# Substitutions in an antibody Fv against a metallopeptidase family protein

Target, a metallopeptidase family protein from Eubacteriales: MSELNFPSVEVIENILSEIIDEIPEPFFEGLNGGIILVESPKPHPQSQAQLPLYIMGEYVSNALGKQIKIYYGSFKKVHPDASLESLKALLKHTLIHEFTHHLEYRAGLRDLEIQDAKDLQHYKSKLKG

Starting Fv, numbered sequentially along each chain: VH: EVQLLESGGGLVQPGGSLRLSCAASGFTFSSSALSWVRQAPGKGLEWVSAISAGDDTTYYADSVKGRFTISRDNSKNTLYLQMNSLRAEDTAVYYCAKMSGFNSYWGQGTLVTVSS VL: DIQMTQSPSSLSASVGDRVTITCRASQSIWNFLNWYQQKPGKAPKLLIYANINLQSGVPSRFSGSGSGTDFTLTISSLQPEDFATYYCQQRDRRGIYTFGQGTKVEIK

The two are predicted to dock like this:
Amino acid sequence: MSELNFPSVEVIENILSEIIDEIPEPFFEGLNGGIILVESPKPHPQSQAQLPLYIMGEYVSNALGKQIKIYYGSFKKVHPDASLESLKALLKHTLIHEFTHHLEYRAGLRDLEIQDAKDLQHYKSKLKG
Amino acid sequence: EVQLLESGGGLVQPGGSLRLSCAASGFTFSSSALSWVRQAPGKGLEWVSAISAGDDTTYYADSVKGRFTISRDNSKNTLYLQMNSLRAEDTAVYYCAKMSGFNSYWGQGTLVTVSS
Amino acid sequence: DIQMTQSPSSLSASVGDRVTITCRASQSIWNFLNWYQQKPGKAPKLLIYANINLQSGVPSRFSGSGSGTDFTLTISSLQPEDFATYYCQQRDRRGIYTFGQGTKVEIK
């Protein structure tokens, strides 16, 4: 019922674009598959019918490349009544979580720059609003 | 189904004015970013103007800034492009487009010819 | 402002050929790089979004690659319906869209 009033895919795309524009460009290095919005929900592998569990976002690193997926359908299932302000905060939290995996992967594969670690922490403090 | 239908094109003399309309359906109009994109005969695509989702911030290509105005009427689900001080180089098919970094939908276009 | 330069501006190819089109951005771009196909008299059609992701209904012979400033659209085995003009497109930080000048793929 409340899902009928959930913002359209296009509204969520615009919110994500705003959040992405706030992320410093050097942090995107190596993310050649970008950040994509997947319309379908993604049930967690351990999800059960009486207590559904959904994956909100996912960092993918494989032979094809590295990308972050944000699952629109999962947000619609889990947060059907959230306001636009709440949705922006929830999307931002999810995106930062997945983006942190990307930055940690980069740091773990090469000599981690102390400055890169500091930049991530500084960035996280700026995104808490 | 997303639909975008442009209208208002035609022949106009240099220095003249014309208003294009784009009737929209199949999506939440007031919360969507929308663009005008033009294509001169035999030439490539040129982004002209956009209106943002939510707060209706407007953006313009340098080639049209100060002459063109994008607006919308949410009660009519209609996007507009007011074109003033038209020049021969504004001759093009004008598309209404719903574009993002994730998807895009386009109308069939409306032809604007600026000629003496 | 970011400029997008495509290469080549046109090419001739035969059915079955591997076709490669490049797009260079004047500044690094990391997401929202799209590829469009346009046939005469038709509106553009989105093929690839976010550099590597095929839009629904687009054949797997199309692929995107690259990062930073240099991006490539590849058609692994050209088909008769692929003769068209191809555009790269990106969005800058202000939400302004920029198209490359286009690459026309013609039958040899």

All structures and binding outcomes here are computed, not measured.

## VH Phe102Tyr and VL Arg93Phe

VH Phe102 rests against target Glu13 and Ile36, while VL Arg93 forms a salt bridge with target Glu25 and hydrogen-bonds to the Asp21 backbone. Changing them to tyrosine and phenylalanine, respectively, seems to hurt predicted binding. The Fv docks differently, with Tyr102 on target Leu112 and Gln115, and Phe93 on target Pro26 and Phe27. Neither substitution can be blamed alone.

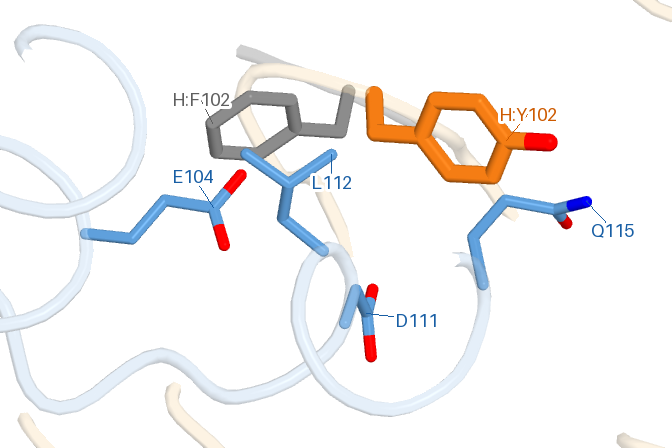
VH Phe102Tyr (old side chain gray, new orange) near target Glu104, Asp111, Leu112 and Gln115 (blue), with the old binder laid onto the new pose. Throughout, dashed lines are the polar contacts of just the one model drawn; a bond that most other predictions lack is treated as absent in the text.

## VH Phe102Glu

This trial replaces the ring lying against target Glu13 and Ile36 with a carboxylate. In this variant, predicted recognition of the target is poorer. The pose shifts, Glu102 only grazes target residues 37–39, and VL Arg91 loses its salt bridge to target Asp21. A negative charge probably suits neither the acidic nor the hydrophobic original neighbor.

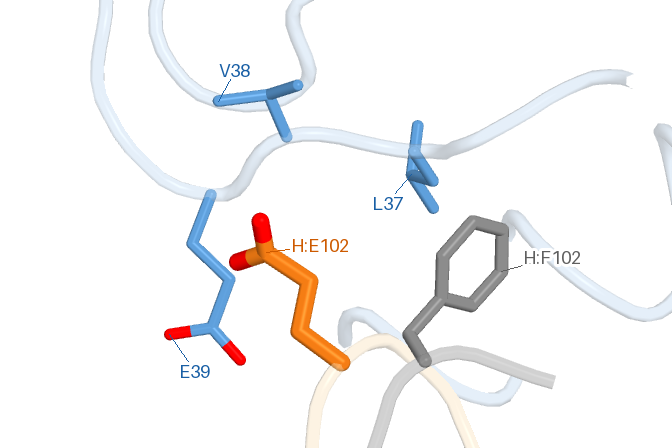
VH Phe102Glu near target Leu37, Val38 and Glu39, with the old binder laid onto the new pose.

## VL Arg93Asn

A short amide replaces the arginine that reaches target Asp21 and Glu25. Put simply, the Fv is expected to stick less tightly. It adopts another pose, with Asn93 skimming target Pro26, Glu29 and Arg106, suggesting that arginine helps fix the orientation.

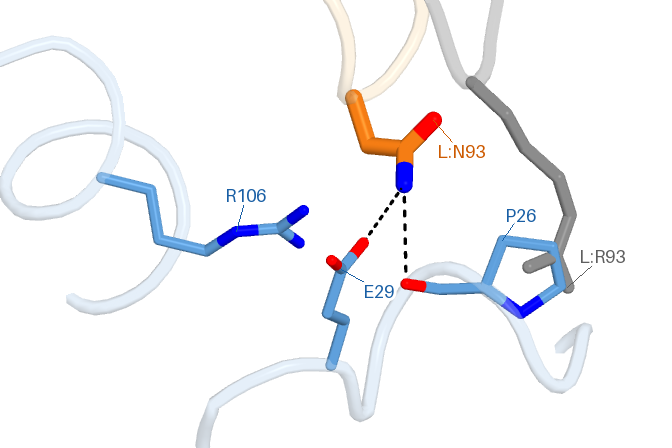
VL Arg93Asn near target Pro26, Glu29 and Arg106, with the old binder laid onto the new pose.

## VL Arg93Gln

Glutamine, a longer amide, replaces the same arginine beside target Asp21 and Glu25. The computed result is far weaker binding. No reliable pose emerges, so contacts cannot be assigned, but a longer polar group apparently cannot stand in for arginine.

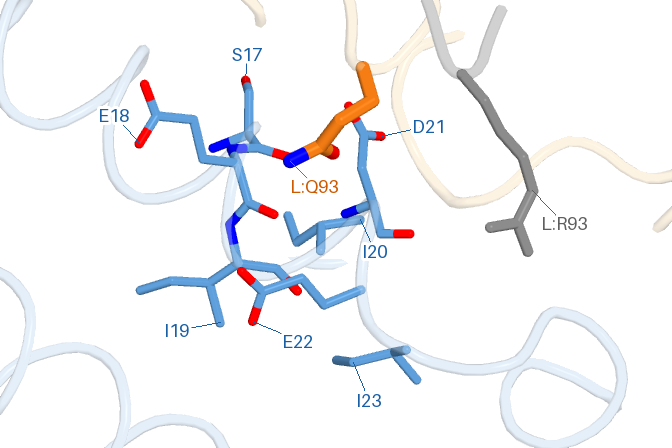
VL Arg93Gln laid onto the earlier pose, near target Ser17 through Ile23.

## VH Gly101Arg

VH Gly101, in CDR-H3, has no stable contact with the target. Substituting arginine is predicted to strengthen binding greatly. Arg101 hydrogen-bonds to target Ser17, lies against Ile20 and forms a salt bridge with Asp21. Its aliphatic stem and charged tip appear to match the hydrophobic and acidic groups along this helix. The variant becomes the best design so far.

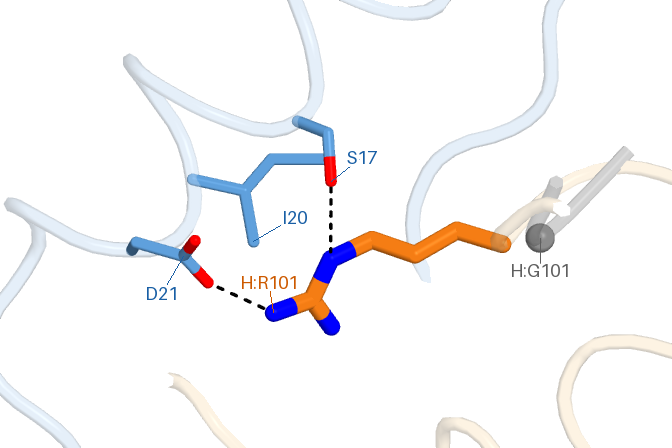
VH Gly101Arg with target Ser17, Ile20 and Asp21.

## VH Ser100Met, VL Asn53Arg and VL Arg93Leu

All three original residues make hydrogen bonds: VH Ser100 to target Glu13, VL Asn53 to target Gln67 and the Gly33 backbone, and VL Arg93 to the target backbone at Asp21 and Ile23. The combined change seems to hurt predicted binding severely. No dependable pose is found. Losing these bonds is a plausible cause, though individual effects cannot be separated.

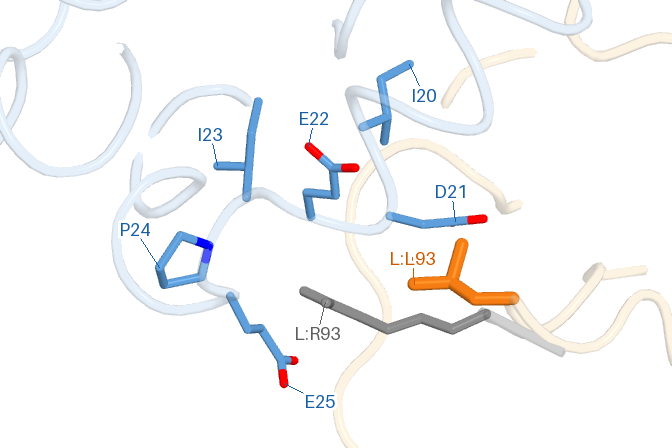
VL Arg93Leu laid onto the earlier pose, near target Ile20 through Glu25.

## VL Arg93Ile

Isoleucine replaces the arginine bonded to the target backbone at Asp21 and Ile23. In this variant, modelled recognition is poorer. Ile93 only brushes target Asp21 and Glu25, and VL Phe32 loses contact with target Ile20. The likely problem is that a hydrocarbon side chain offers backbone carbonyls no hydrogen bond.

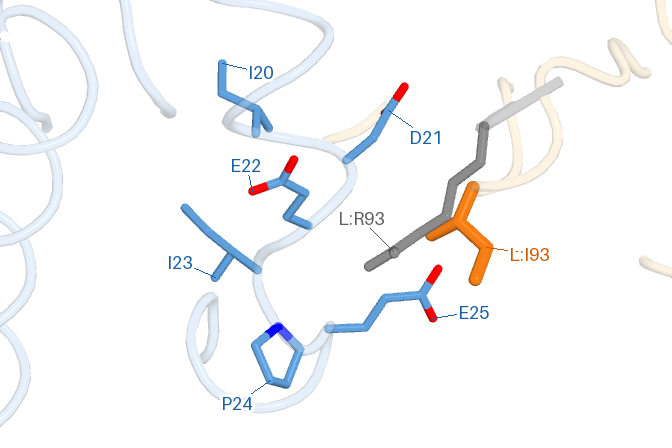
VL Arg93Ile with target Ile20 through Glu25.

## VH Ser31Gly, VL Ile29Ala and VL Phe32Gly

The VH Ser31 backbone bonds to target Asn14, VL Ile29 has no regular partner on the target, and VL Phe32 touches target Ile20 and Phe28. With all three shortened, the Fv is expected to stick about as before. Gly31 keeps the backbone bond, which needs no side chain, while Gly32 loses the ring's packing. The contacts do not explain why that loss is tolerated. These substitutions are not retained.

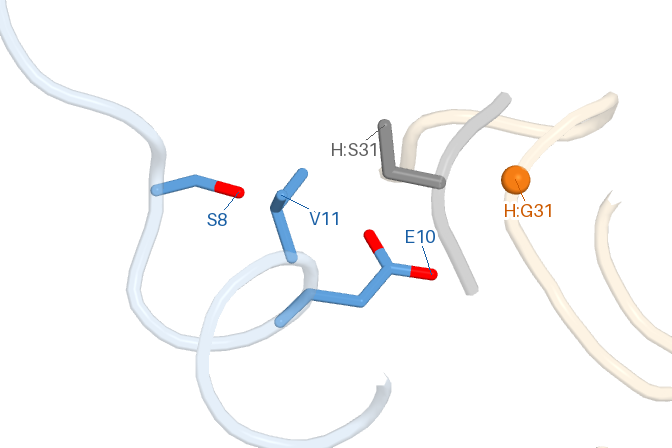
VH Ser31Gly with target Ser8, Glu10 and Val11.

## VL Ser28Asp and VL Ile29Val

In CDR-L1, Ser28 grazes target Glu25 and Ile29 makes no lasting target contact. The computed result for replacing both is tighter binding. Neither Asp28 nor Val29 steadily touches the target, leaving the gain unexplained by contacts. Both join VH Arg101 in the best design so far.

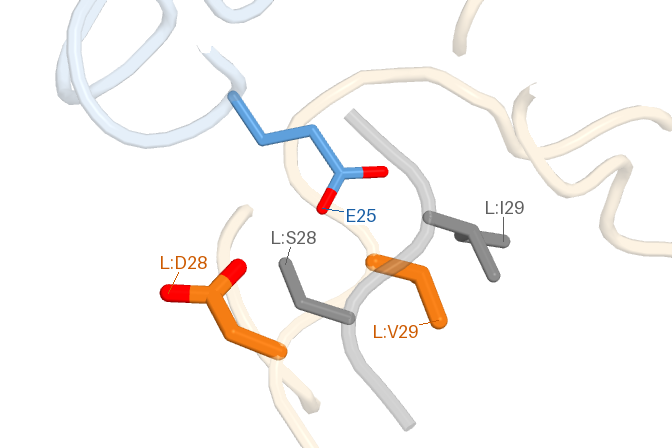
VL Ser28Asp and Ile29Val with target Glu25.

## VH Ser31Leu and VL Asn31Gly

VH Ser31 now lacks a stable contact, whereas VL Asn31 bonds to the target Leu31 backbone and touches Asn32 and Gly34. The two substitutions are predicted to leave binding about unchanged. VH Leu31 makes a backbone bond to target Asn14, and VL Gly31 disengages. Gain and loss may offset each other, and the pair is not kept.

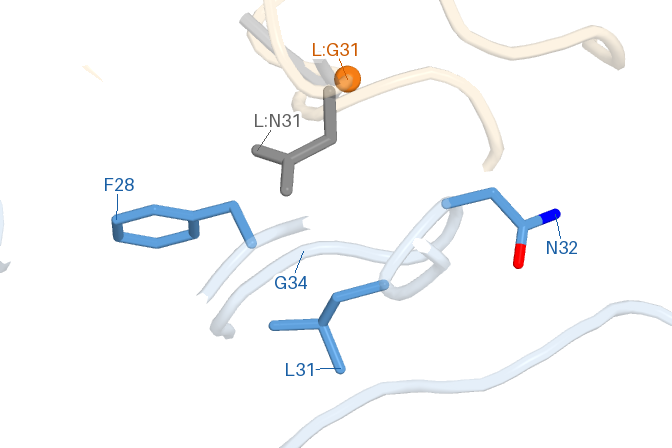
VL Asn31Gly with target Phe28, Leu31, Asn32 and Gly34.

## VL Ile52Trp

VL Ile52, in CDR-L2, sits against target Gly33. The change to tryptophan seems to hurt predicted binding. Trp52 spreads over target Asn32, Gly33, Leu64, Gly65 and Gln67, but VL Asn53 loses its bond to the target Gly33 backbone and VL Asn31 leaves target Gly34. The bulky ring may gain surface at its neighbors' expense.

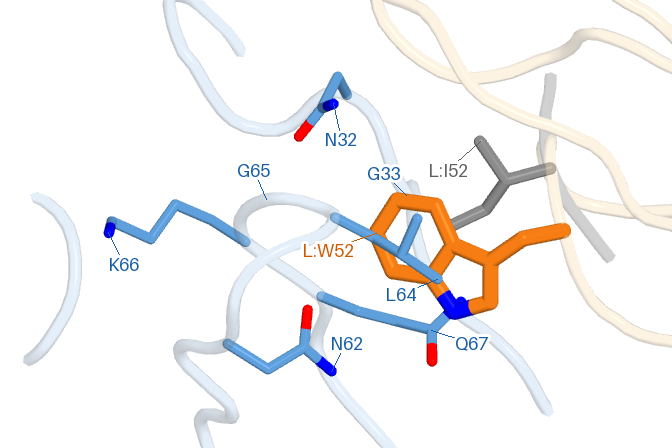
VL Ile52Trp with target Asn32, Gly33, Leu64, Gly65 and Gln67.

## VL Asn31Pro and VL Arg91Lys

VL Asn31 bonds to the target Leu31 backbone, and VL Arg91 pairs with target Asp21. In the doubly substituted variant, predicted recognition is poorer. Pro31 touches target Phe28, Asn32 and Gly34 but cannot donate a hydrogen bond. Lys91, shorter than arginine, loses the salt bridge despite keeping the charge. Either loss could contribute.

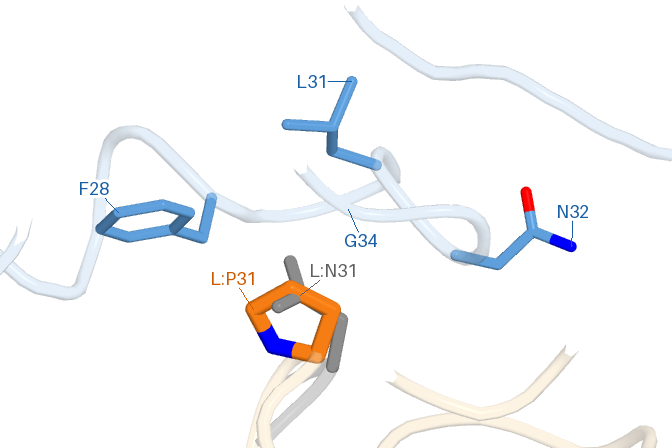
VL Asn31Pro with target Phe28, Leu31, Asn32 and Gly34.

## VH Ser31Leu

This trial changes only VH Ser31, which has no persistent target contact. Put simply, leucine is expected to leave the Fv sticking much as before. It scarcely reaches target Asn14, consistent with a peripheral position, and is not carried forward.

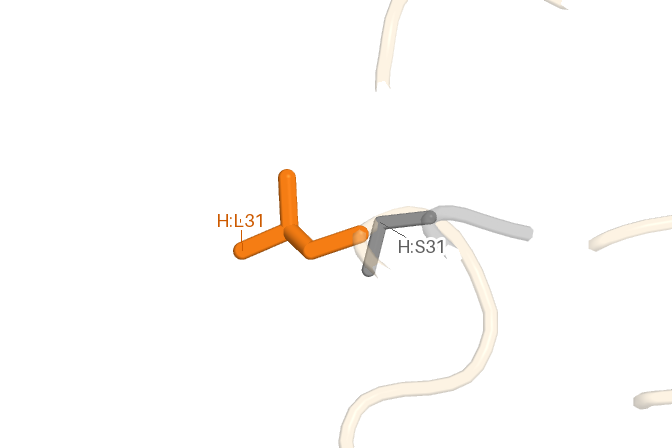
VH Ser31Leu, with no target residue close enough to draw.

## VH Ser100Asn, VL Asn31Gly and VL Ile52Trp

In the best design so far, VH Ser100 has no stable contact, VL Asn31 engages target Leu31, Asn32 and Gly34, and VL Ile52 touches target Gly33. Together, the substitutions are computed to tighten binding, and all are kept.

Asn100 hydrogen-bonds to target Glu13 and Asn14, Gly31 skims target residues 31–34, and Trp52 covers target Asn32, Gly33, Leu64, Gly65 and Gln67. Because Trp52 alone is unfavorable, glycine may give it room, or Asn100 may outweigh its cost. This trial cannot distinguish the two.

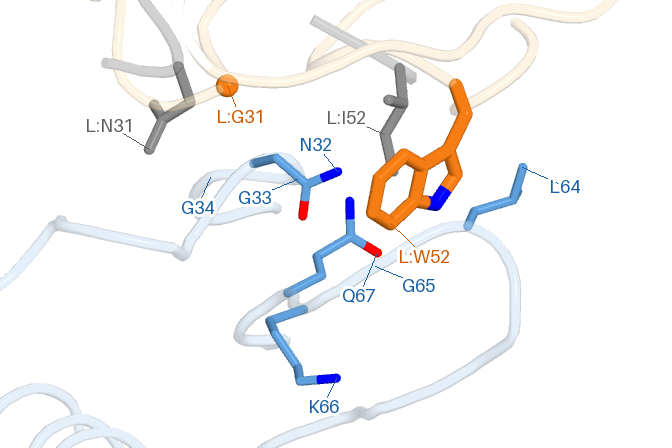
VL Ile52Trp and Asn31Gly with target Asn32 through Gly34 and Leu64 through Gln67.

## VL Gly31Asn and VL Ala50Val

VL Gly31 lightly touches target residues 31–34, as VL Ala50 does target Gly33, Ile36 and Gln67. Enlarging both is predicted to weaken binding. Asn31 regains its bond to the target Leu31 backbone and Val50 meets target Gly34 and Ile36. However, VL Trp30 loses target Glu29, and VL Phe32 loses target Gly34 and Ile35. The added bulk may displace these aromatic neighbors.

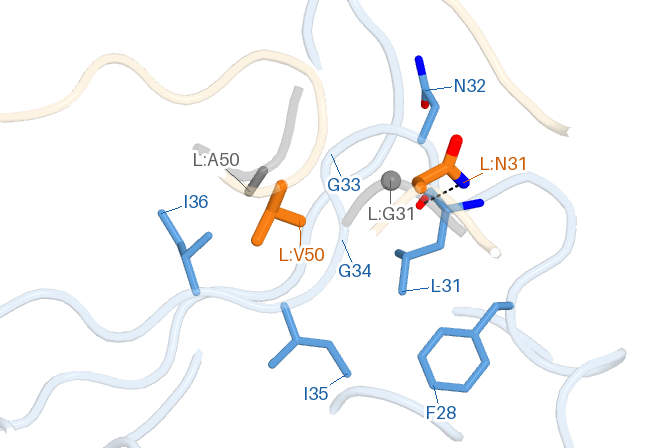
VL Ala50Val and Gly31Asn with target Phe28 and Leu31 through Ile36.

## VH Asn100Gly

This substitution removes the amide bonded to target Glu13 and Asn14. The change seems to hurt predicted binding. Gly100 makes no steady contact, and although VH Asn103 picks up a bond to target Glu13, it apparently does not compensate. This supports a contribution from the Asn100 side chain.

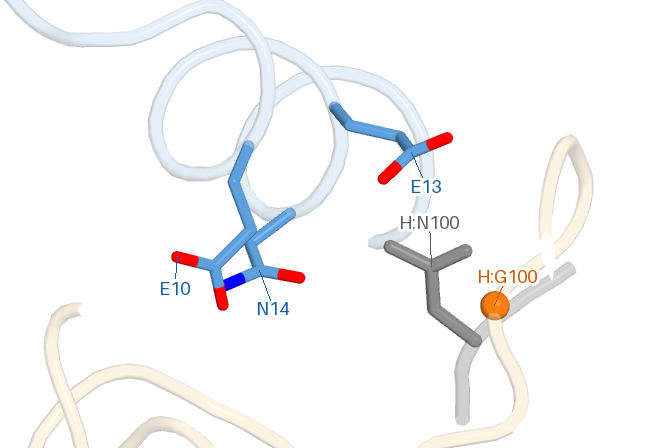
VH Asn100Gly with target Glu10, Glu13 and Asn14.

## The final design and what the predictions favor

The overall best design carries VH Ser100Asn and Gly101Arg with VL Ser28Asp, Ile29Val, Asn31Gly and Ile52Trp. It is predicted to bind far better than the starting Fv, with a confidently modelled interface.

Final Fv: VH: EVQLLESGGGLVQPGGSLRLSCAASGFTFSSSALSWVRQAPGKGLEWVSAISAGDDTTYYADSVKGRFTISRDNSKNTLYLQMNSLRAEDTAVYYCAKMNRFNSYWGQGTLVTVSS VL: DIQMTQSPSSLSASVGDRVTITCRASQDVWGFLNWYQQKPGKAPKLLIYANWNLQSGVPSRFSGSGSGTDFTLTISSLQPEDFATYYCQQRDRRGIYTFGQGTKVEIK

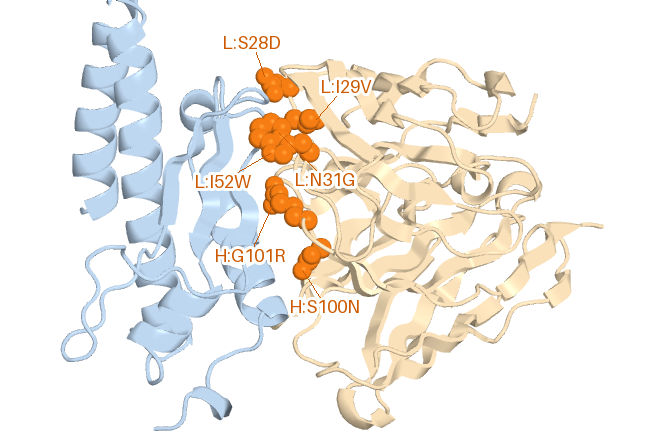
The final complex, with the target pale blue, the Fv pale orange and side chains that differ from the start as orange spheres.

The predictions favor arginines around target Asp21: VH Arg101 and VL Arg91 form salt bridges to it, while VL Arg93 bonds to the backbone there. Along the same helix, they favor an amide at VH 100 for target Glu13 and Asn14, and phenylalanine at VH 102 against target Glu13 and Leu16.

Target residues 28–36 and 64–67 take aromatic packing from VL Trp30, Phe32 and Trp52, with hydrogen bonds from VL Asn51 and Asn53. Trp52 is favored only in combination with VL Gly31 and VH Asn100, and Phe32 is dispensable in one earlier combination. The VL Asp28 and Val29 pair helps without steady contact, while VH 31 tolerates small or large residues.

The models argue against replacing VL Arg93 with a neutral side chain, placing an acid at VH 102, pairing VL Pro31 with Lys91, or enlarging VL 31 and 50 together. Added contact is no guarantee of improvement when neighboring residues lose theirs.